An exposed β-strand poses a particular problem in recognition. Its backbone offers hydrogen bonds that any suitably placed strand could satisfy, so a selective partner must also fit the side chains around it. The target here, a virion structural protein or one domain of it, presented such a strand from S70 to Q74. Hydrophobic I59, I60 and L63 lay alongside, with acidic E66 near one end and D75 and K77 near the other.

Target sequence: MAVTIKRLAQAALSASVTTRYTAPAGATAQVTEIYLVNTGTTERKVSIYQGGAANGNMIINGLAIEPGGSVIIQDTKIVIAASQVLAAKQDVGTDITMTVYGVEEV

Starting minibinder, 70 residues: QPPASLREQMKQIIRSMIEFYERNPDPDKQPVPFRLRVIRASGRVETGELDAPPEDLIAELKAKLAELNQ

Nothing was measured in a laboratory; every structure and every effect described here was computed. At the outset, the binder's first strand paired with the target's through R35, R37 and I39, while its first helix lay along target residues G56 to A64. Each variant was compared with the parent, the best design up to that point.

Following P27L+Q30D, predicted binding was enhanced. Neither binder loop residue had made a steady contact, and L27 still made none, while D30 just reached the target's K77. Attraction between opposite charges may have helped, but so faint a contact explained little. Both swaps were carried forward.

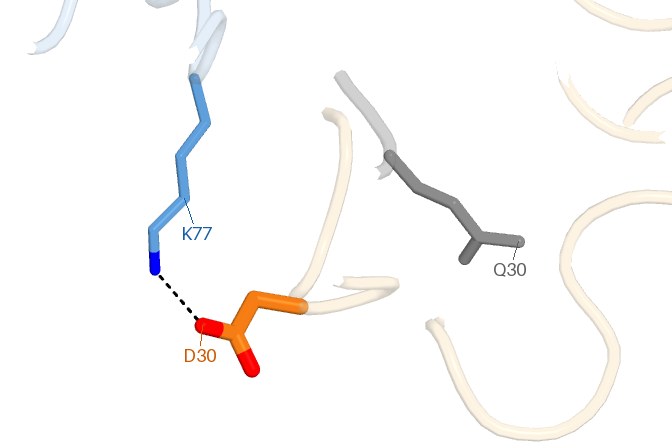
Q30D beside target K77, with the old binder laid onto the new pose, the old side chain gray, the new one orange and target residues blue. Here and below, any dashes link polar atoms that lie close in one sampled model; the description keeps to bonds found in a majority of the models.

Q9M left the modelled binder about as sticky as its parent. In the first helix, methionine still packed against target L63 but could not supply glutamine's hydrogen bond to the A64 backbone. Other contacts shifted, with binder Q12 bonding to the backbone of target N61 instead of A64. The glutamine bond appeared dispensable, though the parent stayed unchanged.

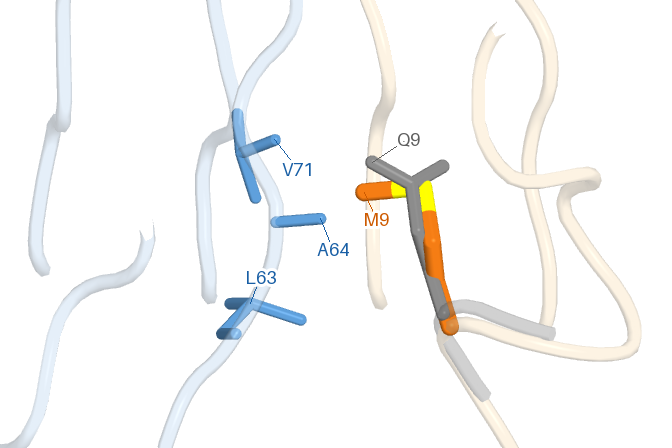
Q9M with target L63, A64 and V71.

The predicted change in binding for Q9E+I13A+A41D was a large decrease, and the binder could no longer be placed reliably. In the parent, Q9 and I13 had covered target L63, I13 also met I60, and A41 bonded through its backbone to E66. The swaps put a charge beside a hydrophobic patch, shrank its cover and brought an acid near E66. Any could have been responsible.

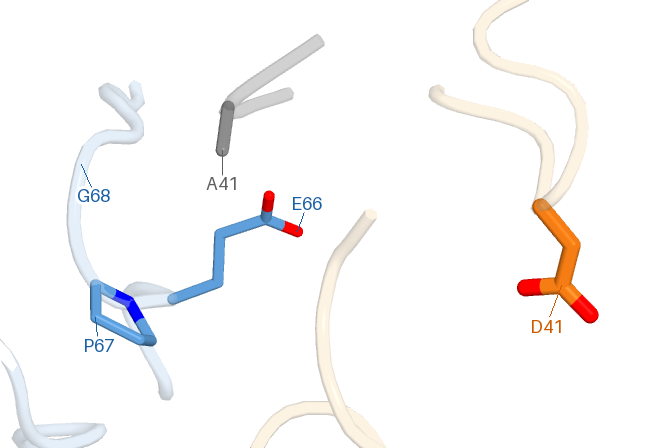
A41D, laid onto the parent's pose, with target E66, P67 and G68.

Introducing R23S+F34S+I39H greatly decreased computed affinity and left the pose uncertain. Binder R23 had contacted target N55 and G56, F34 had packed against I73, and I39 had paired with S70. Serine could replace neither arginine's reach nor phenylalanine's nonpolar surface, and histidine favors a strand less than isoleucine does, but their effects were not separable.

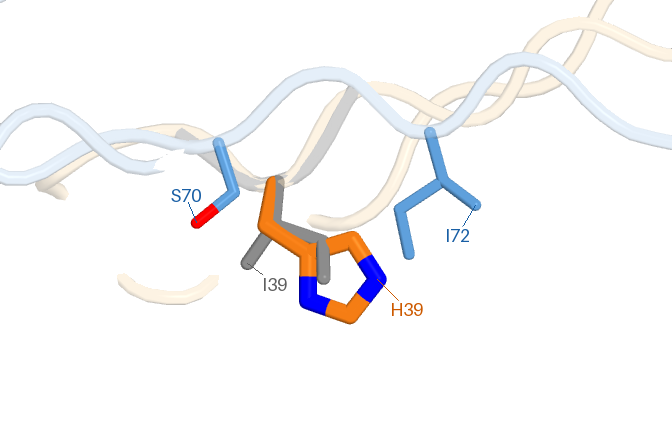
I39H with target S70 and I72.

Modelling F20W+R35Y suggested far poorer binding, with no dependable arrangement of the chains. The binder's F20 had rested against target Q50 and N57 to I59, while R35 paired with Q74 and formed a salt bridge to D75. Tryptophan may have crowded the first site, or tyrosine may have suited the second poorly.

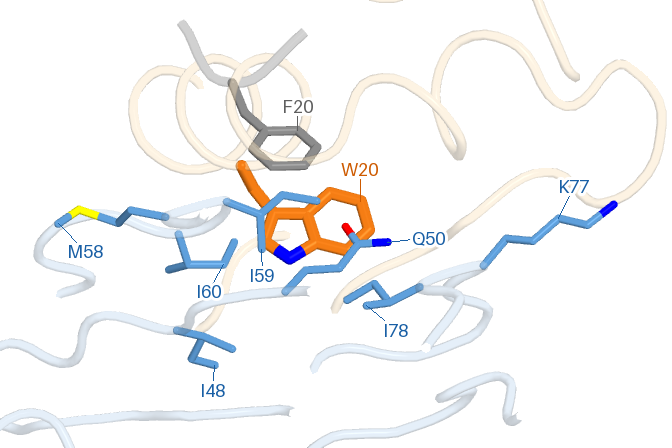
F20W, laid onto the parent's pose, with target residues including Q50, M58, I59 and I60.

Following R35Y+L36K, predicted binding was sharply reduced, and again no trustworthy pose emerged. Besides removing the salt bridge to target D75, this variant put a charge where leucine had packed against target V71 and I73. Burying lysine there would probably be costly, although tyrosine might also have contributed.

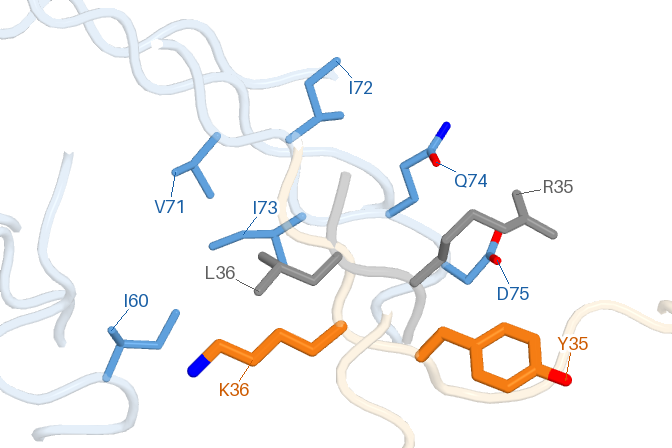
R35Y+L36K with target I60 and V71 to D75.

A4P+S16G+A41F rendered the binder much less sticky in the prediction. Proline met target A64 but lost the backbone bond to E43. Glycine, which tends to destabilize helices, gave up serine's packing on I60 and its bond to the N61 backbone. F41 paired with S70 in place of alanine's contacts with E66 and G68, while binder L36 and I39 lost packing, suggesting that the strand had slipped.

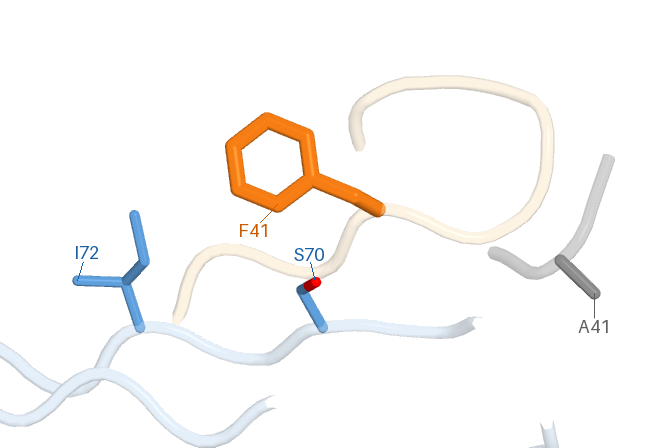
A41F with target S70 and I72, the old binder laid onto the new pose.

For P33S, the computed change in binding was an increase. Proline, near the start of the binder's first strand, had only grazed target Q74 to T76. Serine formed hydrogen bonds to the D75 backbone and to K77. Unlike proline, it has both a hydroxyl and a backbone NH, which plausibly suited this polar end of the site. This variant became the parent.

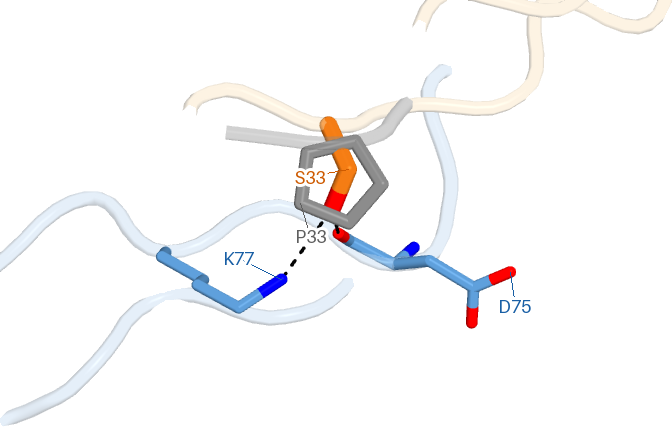
P33S with target D75 and K77.

Introducing F20M+L36G+R40I greatly lowered predicted affinity, and no pose could be assigned with confidence. The swaps removed the aromatic ring against target N57 to I59, the side chain against V71 and the salt bridge to E66. With three regions disturbed together, no single loss could be blamed.

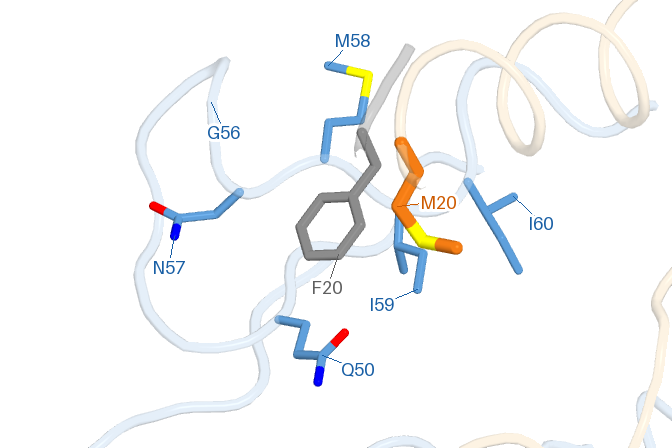
F20M, laid onto the parent's pose, with target Q50 and G56 to I60.

Calculations on Q9L+Y21N+E49S suggested better binding. Leucine traded glutamine's hydrogen bond for packing against both target L63 and A64. Binder Q12 and I13 gained packing on L63 and I60, respectively, while R23 lost its contact with G56. Y21 had only brushed target I59, and neither N21 nor either residue at 49 made steady contact. A snugger hydrophobic fit was a plausible explanation, though leucine was not tested alone. All three swaps were kept.

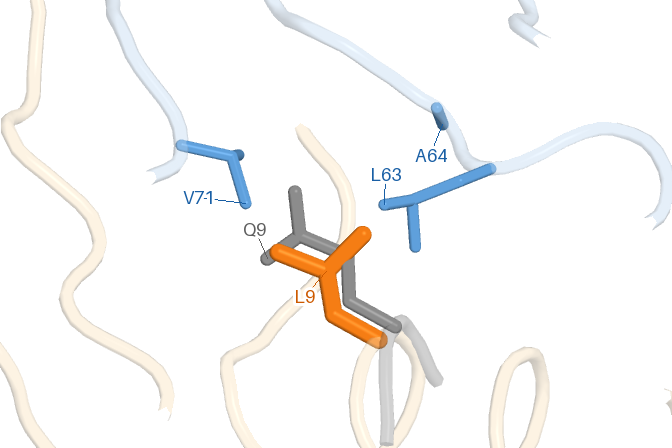
Q9L with target L63, A64 and V71.

Following F34I+R35M, modelled binding was greatly reduced. Isoleucine made only glancing contact with target I73, where phenylalanine had packed. Methionine retained the backbone pairing with Q74 but lost arginine's other contacts there and its salt bridge to D75. Binder P3, M17 and F20 also lost contacts, so the disturbance seemed to spread beyond the strand.

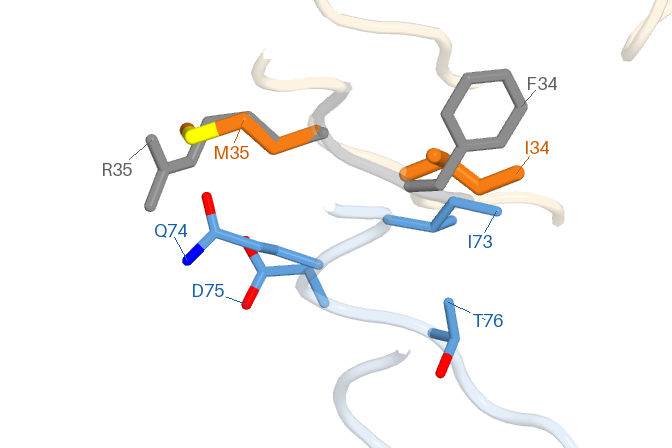
F34I+R35M with target I73 to T76.

L9Y+E19Q+A41R made the binder less sticky, according to the prediction. Tyrosine kept leucine's packing, reached target V71 and bonded to the A64 backbone. Position 19 remained marginal to target N61. R41 kept the backbone bond to E66 and added a bond to the P67 backbone, but lost alanine's packing on G68. These largely richer contacts did not explain the decline.

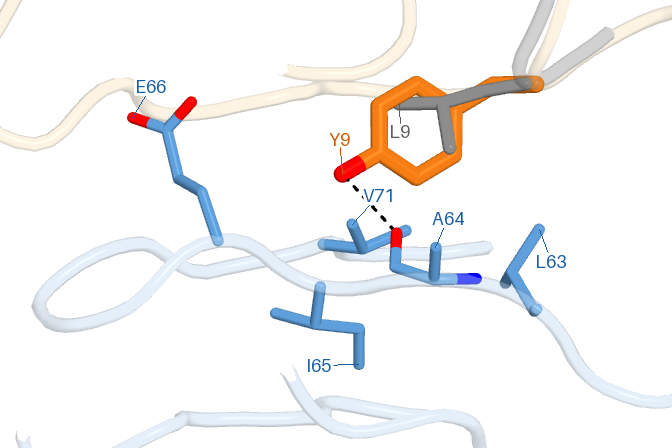
L9Y with target L63 to E66 and V71.

The predicted effect of A41V on binding was a large decrease, leaving no reliable pose. Alanine, in the loop after the binder's first strand, had lain against target G68 while its backbone bonded to E66. Two extra methyl groups were enough to upset the prediction, perhaps because a β-branched side chain fitted this close approach poorly or disfavored the loop's shape.

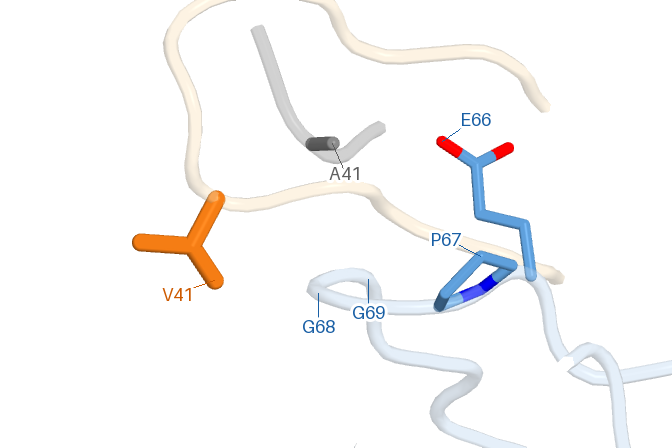
A41V, laid onto the parent's pose, with target E66 to G69.

Introducing A41G+S49P sharply decreased expected affinity, and the binder's placement became uncertain. Glycine removed the methyl group that had met target G68 and could have loosened the loop. S49 had made no steady target contact, but proline could have disrupted the binder's second strand. The variant therefore did not establish whether glycine alone was tolerated.

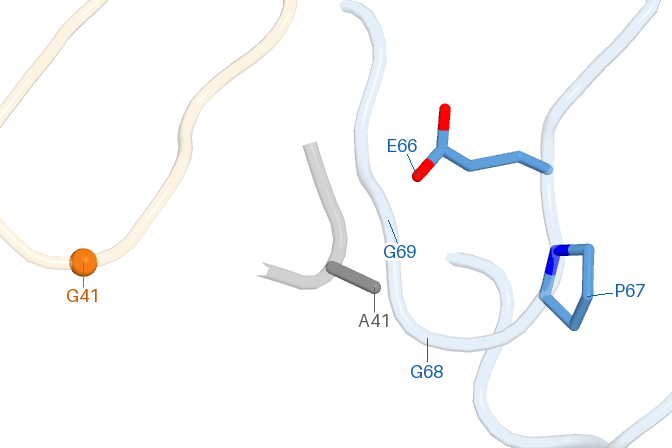
A41G, laid onto the parent's pose, with target E66 to G69.

Modelling R35N suggested essentially unchanged binding, and the parent was retained. Asparagine preserved the backbone pairing with target Q74, gave up arginine's other contacts there, and replaced the D75 salt bridge with a hydrogen bond. Positive charge thus appeared unnecessary. The earlier tyrosine and methionine variants might have suffered from poorer bonding to D75, or from their accompanying swaps.

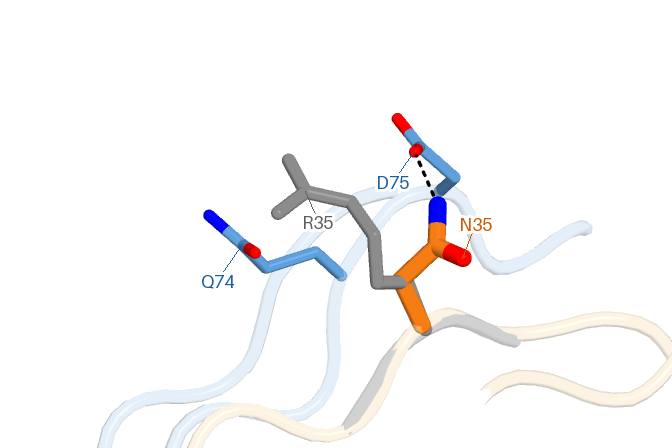
R35N with target Q74 and D75.

Following S16N+E19K+F34K, predicted binding fell steeply, with no convincing pose. Binder S16 had fitted against target I60 and bonded to the N61 backbone, E19 had only skimmed N61, and F34 had covered I73. Asparagine may have been too large, or lysine too polar beside I73; the charge reversal at 19 could not be excluded either.

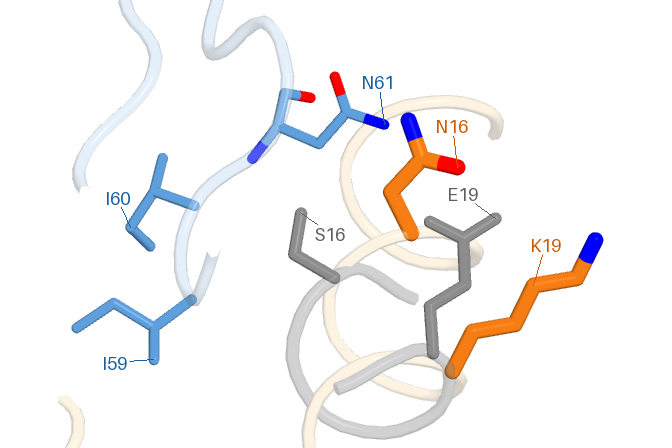
S16N+E19K, laid onto the parent's pose, with target I59, I60 and N61.

R40Q rendered the modelled binder far less sticky. Glutamine, at the end of the binder's first strand, still packed against target E66 but could not form a salt bridge, and binder P3 lost its own contact with E66. Unlike the charge at 35, this one appeared important.

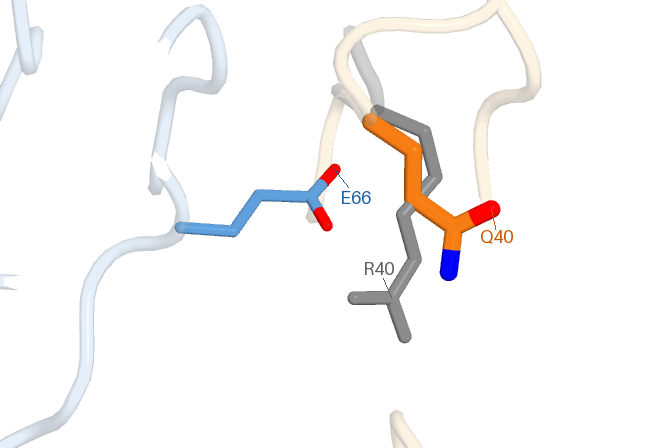
R40Q with target E66.

The best design overall combined Q9L+Y21N+P27L+Q30D+P33S+E49S. It had a confidently modelled interface and was predicted to bind far better than the starting design.

Final sequence: QPPASLRELMKQIIRSMIEFNERNPDLDKDPVSFRLRVIRASGRVETGSLDAPPEDLIAELKAKLAELNQ

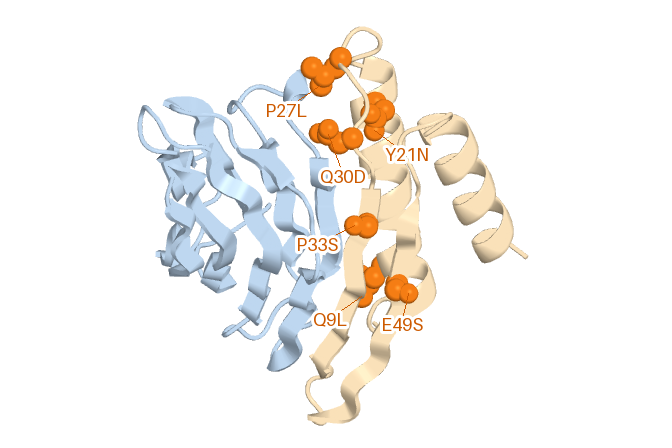
The final complex, with the target pale blue, the binder pale orange and side chains that differ from the start as orange spheres.

For this target, the predictions favored a binder strand whose positions 35, 37 and 39 paired with target Q74, I72 and S70, secured at both ends. Single swaps gave the clearest preferences: positively charged R40 against target E66, small A41 against G68, and S33 hydrogen-bonding to the D75 backbone. Position 35 accepted either arginine or asparagine facing D75.

The favored design also covered the target's hydrophobic face, with binder L9 and I13 on L63, M17 and F20 on I59, F34 on I73 and L36 on V71, while compact S16 bonded to the N61 backbone. These preferences were less certain, resting on modelled contacts and combined swaps. The predictions argued most directly against neutralizing position 40 or putting valine at 41, and more tentatively against other replacements at 41, altering F20 or S16, or shrinking or charging the hydrophobic side chains at 13, 34 and 36.